# Reshaping a minibinder against a Listeria SMI1/KNR4 family protein

The surface covered on this Listeria SMI1/KNR4 family protein runs from a largely nonpolar helix face, across the ends of strands, to loops bearing acidic side chains. A 63-residue minibinder lies against it using its first two helices.

Target sequence: MSSYIWKQILHEVEKSLDDTQSCINPPASNSQIYLLEQTLNCSLPGTFKEYLLTFNGQRLVNTYPYTPFLGVHYFLSSKDIIEIWTTMNTLFNREEPLEWIEENKIKSVIWSDKWIPFTDFESQQRLILDLNPGKNGISGQIFLYHSGMDYQEIVADSFEEFSLNILKRLQEKDYATTDHIIRFNDDYI

Starting binder: DEEEEIRNLRLIQELLEWAIRRREEHSVESAKKMLLKYLSQFFTGDPELRKLAIELFEERINQ

The predicted pose of the binder on its target:
């Protein structure tokens, strides 16, 4: 259950970082979830909706370069998801192909309107909920989007798996705390 | 209009980051070609804004 997992993640983060409470938004409302699904023109996985109803992303604070939370990635509110998704859809053609790249788990395109960003790192990297995968992929898979790159990186087969991996690493203390953020021993957060 | 100007700057910033990383993946020439393509598609009526975006790209890659 995504709500329970994210309550536990937030609890673990609060044990390790000061000032976390002032850096998160109130939970999303059902109206905000409805607006999000209407704007994206899709139905979101129930686990992702439960996540936003528990943790509606981070709130900007003045601490550069990072807002205190998980790694260097800024977790997006429902409003921020809409803003970034709309920006990407404005700039790039829908599913413009990378014709020299053979499709596998992730579609070989520059951008897709079924790629739902839920984090941001300086417009360079974003974690994506993928609702229209390539022929060998899974709908709802999580991948790391690298701006400008031909290849993207699968992170998890679902949002729930992604969330459980974070919780496990927090509980196992498989991280360091520096610069007011939790840094896992890999580089995709 | 300030609101439109802010939106245009956000779009340019996003596209610049994309193009800068594209240069690392491929080449300056390939990245610039794609940058010009997308600038032309979105900012067709604003040649000064397109010129600014290209100048910013060139400044960033020469840092």
């Amino acid at each position: 259950m995504s709500s329970y997992i994210w309550k536990q993640i937030l609890h673990e983060v609060e044990k390790s970082l000061d000032d976390t409470q002032s850096c998160i938004n109130p939970p999303a409302s059902n109206s905000q979830i409805y607006l999000l699904e209407q704007t994206l023109n899709c139905s979101l996985p129930g686990t992702f909706k439960e996540y936003l109803l528990t943790f509606n992303g981070q709130r900007l604070v003045n601490t550069y370069p990072y807002t205190p939370f998980l790694g260097v990635h800024y977790f997006l509110s429902s409003k921020d998801i809409i803003e970034i998704w709309t920006t990407m859809n404005t700039l790039f053609n829908r599913e413009e192909p990378l014709e020299w790249i053979e499709e596998n788990k992730i579609k070989s395109v520059i951008w897709s309107d079924k790629w739902i960003p839920f984090t941001d790192f300086e417009s360079q990297q974003r974690l994506i909920l993928d609702l229209n995968p390539g022929k060998n992929g899974i709908s709802g898979q999580i991948f790391l989007y690298h701006s400008g790159m031909d290849y993207q990186e699968i992170v998890a087969d679902s949002f729930e798996e992604f969330s459980l991996n974070i919780l496990k690493r927090l509980q196992e203390k498989d991280y360091a705390t520096t610069d007011h953020i939790i840094r896992f021993n890999d580089d995709y957060i | 209009d300030e609101e439109e100007e802010i939106r245009n700057l956000r779009l340019i910033q996003e596209l610049l980051e994309w193009a800068i990383r594209r240069r690392e993946e491929h080449s300056v020439e390939s990245a610039k070609k794609m940058l010009l393509k997308y600038l032309s598609q979105f900012f067709t009526g604003d040649p000064e804004l397109r010129k600014l975006a290209i100048e910013l790209f060139e400044e960033r890659i020469n840092q």

All structures here are computed, and each verdict on binding is a prediction from the modeled interface, not a measurement.

Binder helix 1 reaches from target T87 and L91 to the loop spanning S147 to D150, while helix 2 lies beside T90, F92 and E96. Mutations are always in the binder, and residues numbered above 63 are always the target's. Each variant is compared with its parent, the best design so far.

## W18Q/R22H

In helix 1, W18 sits among target F92, I110, S147 and G148, while R22 hydrogen-bonds to the G148 backbone and forms a salt bridge with D150. Replacing both is predicted to be strongly deleterious. Q18 finds hydrogen bonds to Y145 and G148 but loses I110, and H22 only grazes G148. The new polar contacts probably cannot repay the lost ring and charge pair.

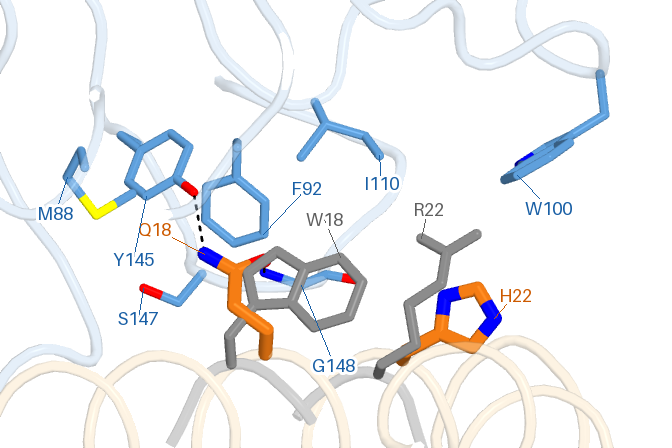
W18Q/R22H near target F92, I110, Y145 and G148, with old side chains gray, new ones orange and target residues blue. These views use one predicted model apiece and draw its polar contacts as dashes; the text follows the consensus of the predictions, so the two can differ.

## F42L/G45D

F42 in helix 2 rests on target T90; G45, in a loop, makes no lasting contact. This pair is predicted to be beneficial and becomes the parent. L42 reaches both T90 and L91, while D45 stays off the interface. Leucine may fit this helix face better, although the two mutations are not separated here.

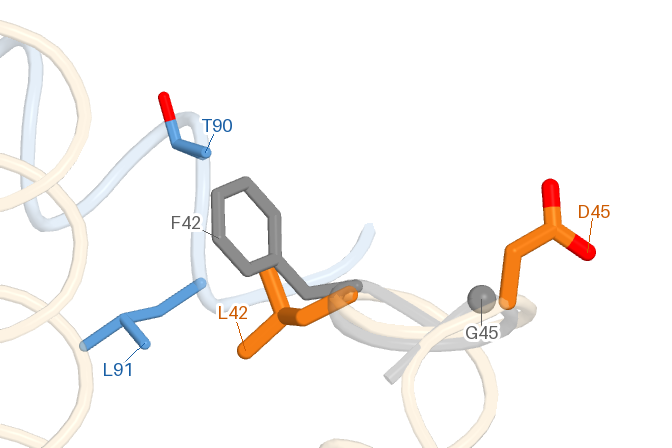
F42L/G45D shown with target T90 and L91.

## E17S/R21H

On helix 1, E17 touches target S123 and R21 lies against S147. The predicted effect is neutral, so the parent stays. S17 skims E122, S123 and S147, and H21 leans on Q124, suggesting some tolerance along this polar edge.

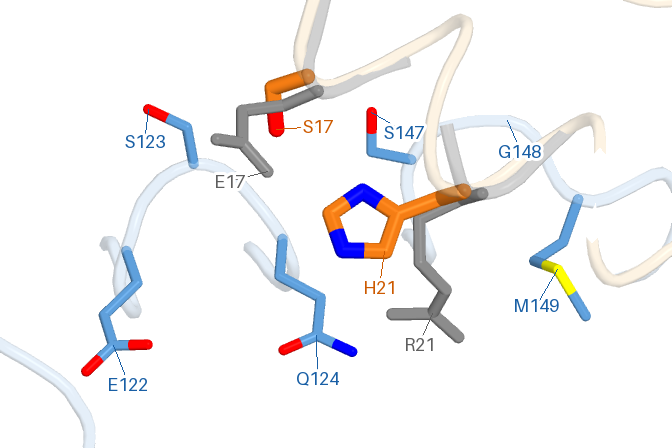
E17S/R21H beside target E122, S123, Q124 and S147.

## E14D/E25D/Q41Y

E14 in helix 1 lies across target T87, M88 and L91 and pairs with R126. E25 contacts M149 and D150, and Q41 in helix 2 brushes N93. Together the mutations are predicted to be deleterious. D14 keeps the salt bridge and bonds to S123 but loses M88 and L91; D25 stays near D150, and Y41 meets R94. Shorter reach at position 14 is one plausible cost.

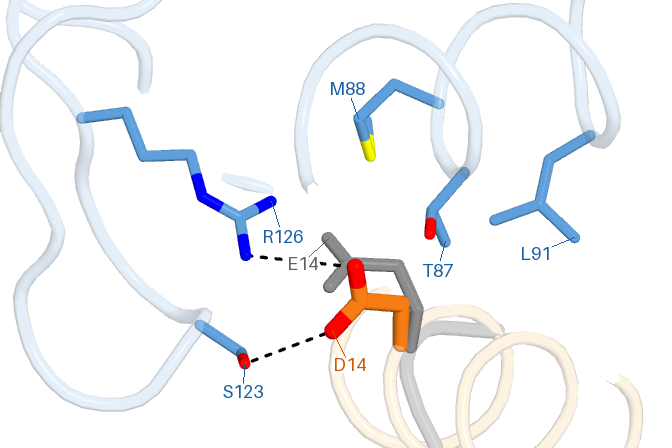
E14D among target T87, M88, L91, S123 and R126.

## W18Q/L42F

W18 occupies the site between target F92, I110 and G148, and L42 covers T90 and L91. The prediction is strongly deleterious. F42 keeps both neighbors, but Q18 again trades I110 for hydrogen bonds. Binder R22 also loses G148, and H26 loses W100, so the tryptophan may help seat the neighboring stretch of helix.

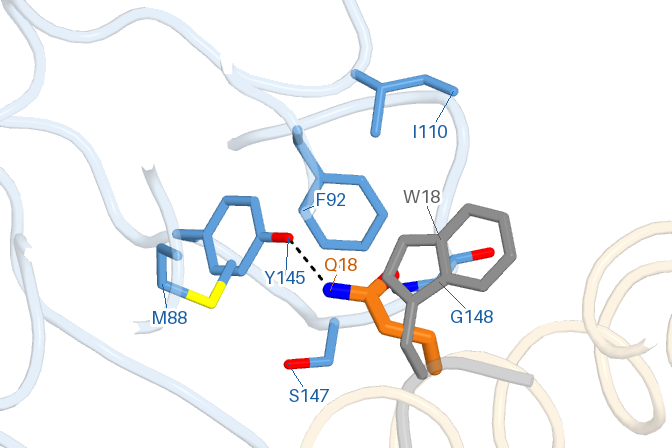
W18Q with target F92, I110, Y145 and G148.

## W18Y/R22T/Y38I

Here W18 and R22, which both contact target G148, change along with helix 2's Y38, which touches F92 and hydrogen-bonds to E96. The combination is predicted to be strongly deleterious. Y18 retains F92, I110 and G148 but not S147, T22 loses the backbone bond and salt bridge, and I38 exchanges E96 for L91. A looser hold on the G148 loop is a likely contributor.

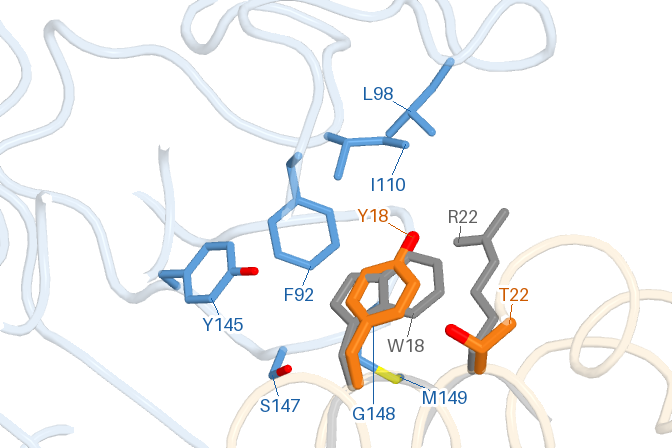
W18Y/R22T near target F92, I110, S147 and G148.

## W18H/R22A

Smaller residues replace the W18 ring beside target I110 and the R22 charge beside D150. This, too, is predicted to be strongly deleterious. H18 touches F92 and bonds to the G148 backbone but misses I110, while A22 hardly reaches the loop. Binder E14 also leaves T87, suggesting that the disturbance spreads along the helix.

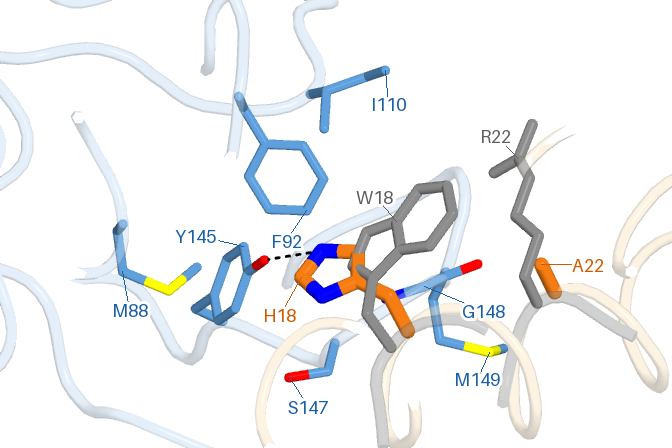
W18H/R22A beside target F92, I110 and G148.

## E14K/L15I/R22Y

In the parent's first helix, E14 pairs with target R126, L15 rests on L91, and R22 pairs with D150. Changing all three is predicted to be strongly deleterious. The variant cannot be placed reliably, so its contacts are unknown. Removing both charge pairs and putting lysine where it would face R126 could explain the result.

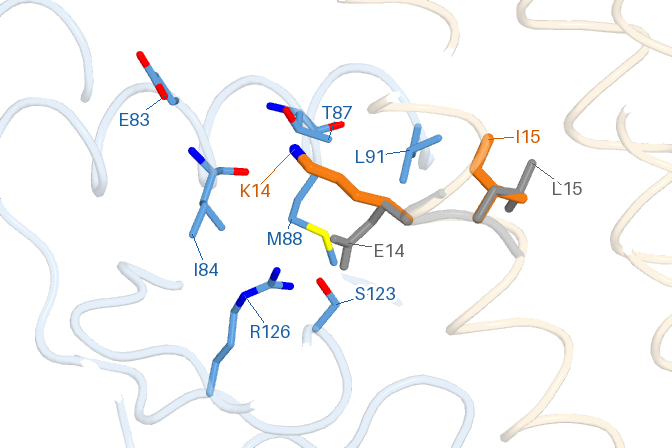
E14K/L15I overlaid on the parent's pose, near target T87, M88, L91 and R126.

## R10K/R22L/E25D

R10, early in helix 1, lightly touches target E83 and T87; R22 and E25 engage the stretch from G148 to D150. The variant is predicted to be deleterious. K10 remains peripheral, and L22 and D25 make only glancing contacts. Leucine can supply neither arginine's hydrogen bond nor its charge, which is the likeliest loss.

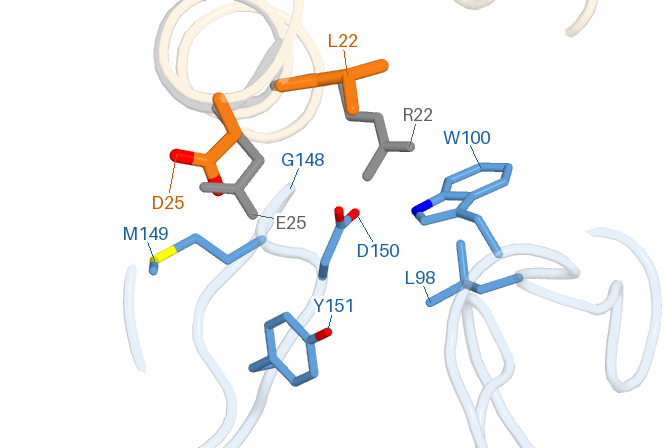
R22L/E25D facing target G148, M149 and D150.

## L11M/E17Q/W18K

Along helix 1, L11 covers target T87, T90 and L91, E17 touches S123, and W18 lies against F92 and I110. A strongly deleterious effect is predicted. The modeled placement is too uncertain to read contacts from, but a charged lysine is probably a poor substitute for tryptophan beside those nonpolar residues.

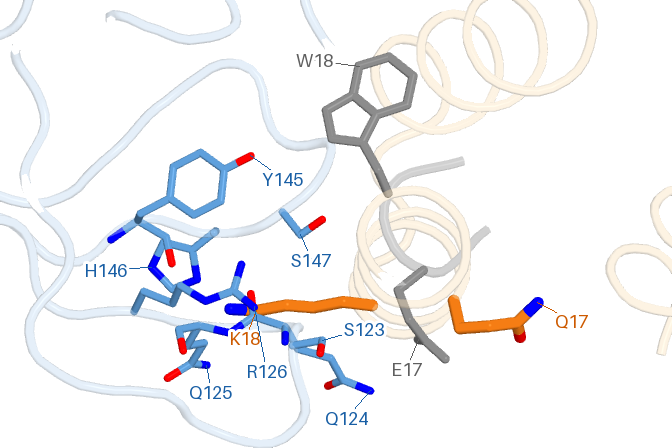
E17Q/W18K overlaid on the parent's pose, near target S123, Q124, Y145 and S147.

## L11I/E25D

L11 spans target T87, T90 and L91, and E25 lies against M149 and the like-charged D150. These conservative mutations are predicted to be neutral and are not kept. I11 gives up T87 but holds T90 and L91, and D25 retains M149. The remaining contacts appear sufficient.

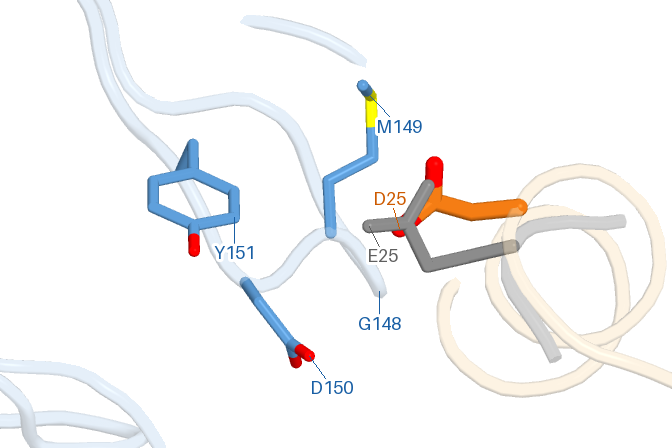
E25D beside target M149 and D150.

## E17V/Y38I/Q41R

E17 touches target S123, Y38 contacts F92 and E96, and Q41 only brushes N93. The set is predicted to be beneficial, and joins F42L/G45D in the new parent. V17 covers S123 and Q124, I38 keeps F92, and R41 hydrogen-bonds to the backbone of T90 and L91. Binder R21 and E25 also gain bonds to the backbone of S147 and D150, respectively. Arginine suits the exposed carbonyls at a helix end, which may help, but no mutation can be credited alone.

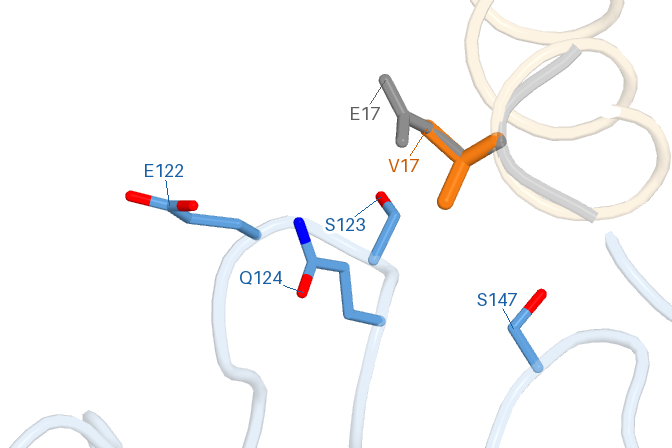
E17V near target S123 and Q124.

## R22K/E25V

R22 links target G148 and D150, while E25 touches M149 and now bonds to the D150 backbone. Mutating them is predicted to be deleterious. K22 reproduces arginine's contacts, whereas V25 keeps only M149. Binder R21 loses Q124 and its S147 bond, and binder K37 loses its salt bridge to E96. These losses apparently outweigh any relief from removing an acid near D150.

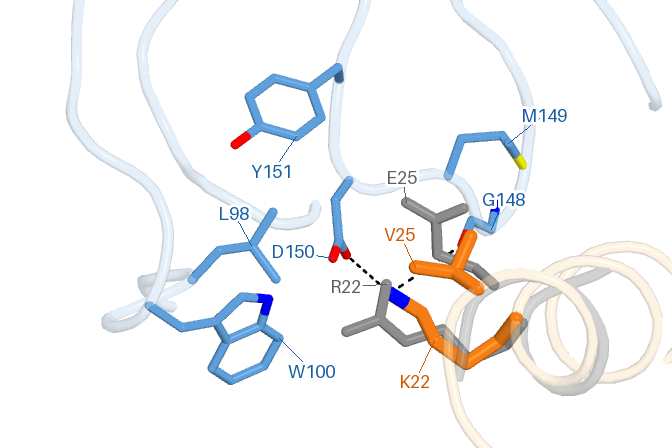
R22K/E25V alongside target G148, M149 and D150.

## W18Y/R22V

W18 still bridges target F92, I110 and the G148 loop, with R22 paired to D150. The prediction for this pair is deleterious. Y18 keeps the same neighbors, but V22 merely rests on G148, and binder R41 and L42 lose contacts with T90. The missing arginine interactions probably contribute, perhaps along with the smaller ring.

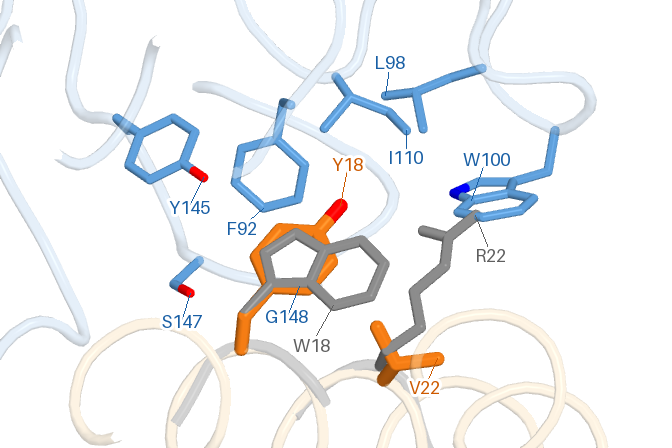
W18Y/R22V among target F92, I110, S147 and G148.

## W18Y/R21N/H26K

W18 and R21 share target S147, R21 also touches Q124 and M149, and H26, late in helix 1, contacts W100 and bonds to D150. The three mutations are predicted to be deleterious. Y18 loses S147, N21 bonds to Q124 and S147 but leaves M149, and K26 pairs with D150 but leaves W100. Polar links seem not to compensate for the lost packing.

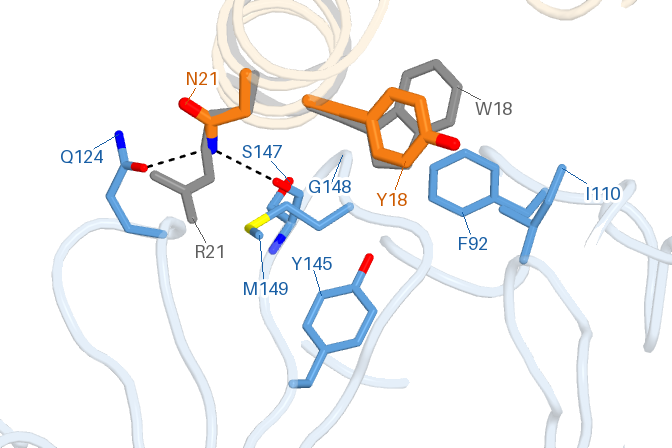
W18Y/R21N near target F92, Q124, S147 and M149.

## Q13K/W18Y

Q13 in helix 1 has no persistent target partner, while W18 reaches F92, I110, S147 and G148. This variant is predicted to be deleterious. K13 just grazes S123, Y18 loses I110, and binder H26 sits less closely against D150. With R22 intact and position 13 peripheral, this is the clearest suggestion that tyrosine fills the site less well than tryptophan.

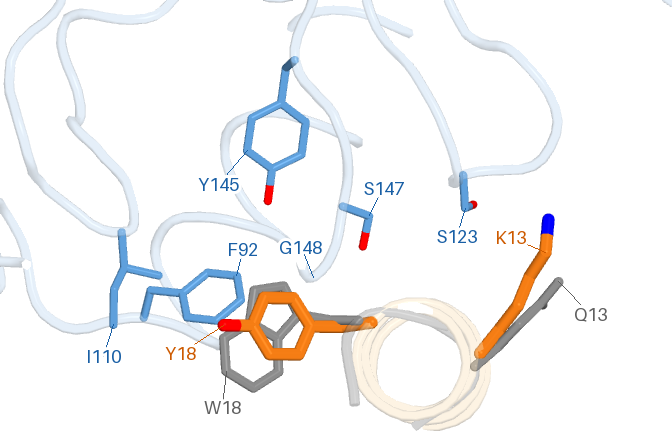
Q13K/W18Y with target F92, I110, S123 and S147.

## E14F/M34N

E14 lies on the target helix, bonds to S123 and pairs with R126; M34 in helix 2 skims E96 and I110. Their replacement is predicted to be strongly deleterious. F14 contacts M88, L91, F92 and S147 without the polar links, and N34 has no stable partner. Binder L11 leaves T87 and T90, while binder E3 and I6 meet target K79 and L60. The binder appears to shift, possibly to accommodate the ring.

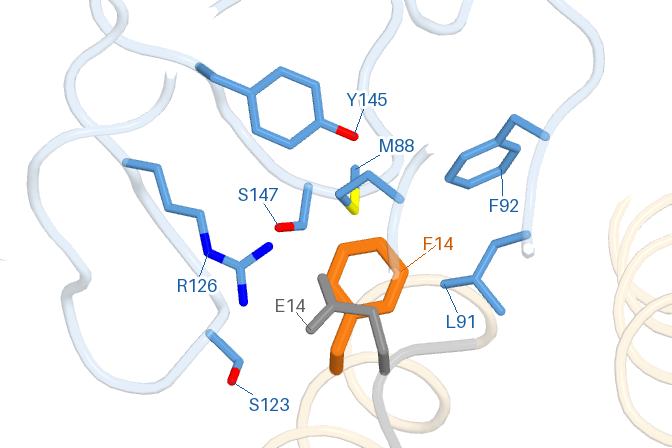
E14F among target M88, L91, F92 and R126.

## The final design: E17V/Y38I/Q41R/F42L/G45D

The best design overall combines F42L/G45D with E17V/Y38I/Q41R. Together they are predicted to be strongly beneficial relative to the start, and the interface is modeled with confidence.

Final binder: DEEEEIRNLRLIQELLVWAIRRREEHSVESAKKMLLKILSRLFTDDPELRKLAIELFEERINQ

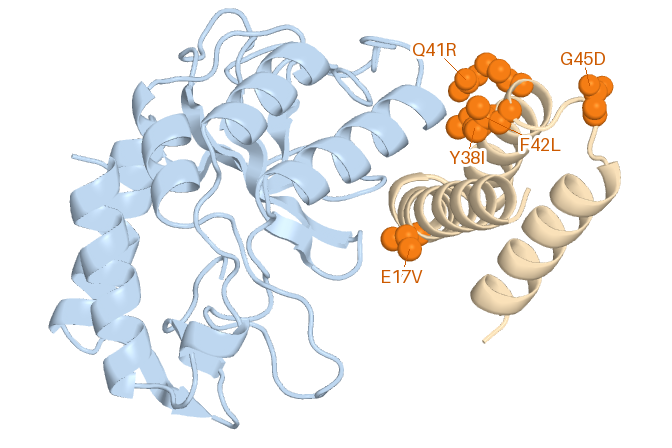
The final complex, with the target pale blue, the binder pale orange and side chains that differ from the start as orange spheres.

## What this target wants

The predictions favor a first helix built around E14, W18 and R22: an acid long enough to lie across M88 and L91 while pairing with R126, a large aromatic ring between F92, I110 and G148, and a long cation linking the G148 backbone to D150. R21, E25 and H26 extend that hold with side chains that both pack and hydrogen-bond.

Around this core, the favored design places aliphatic residues at binder positions 11, 15, 38 and 42 against the target stretch from T87 to F92, arginine at 41 beside its backbone, and lysine at 37 beside E96. Position 17 appears tolerant, with valine in the best design.

Because the mutations come in groups, these individual preferences remain inferences. The predictions disfavor variants that shrink W18 or make it charged, remove the positive charge at 22, or put a shorter, basic or aromatic residue at 14, even when the replacement finds new hydrogen bonds.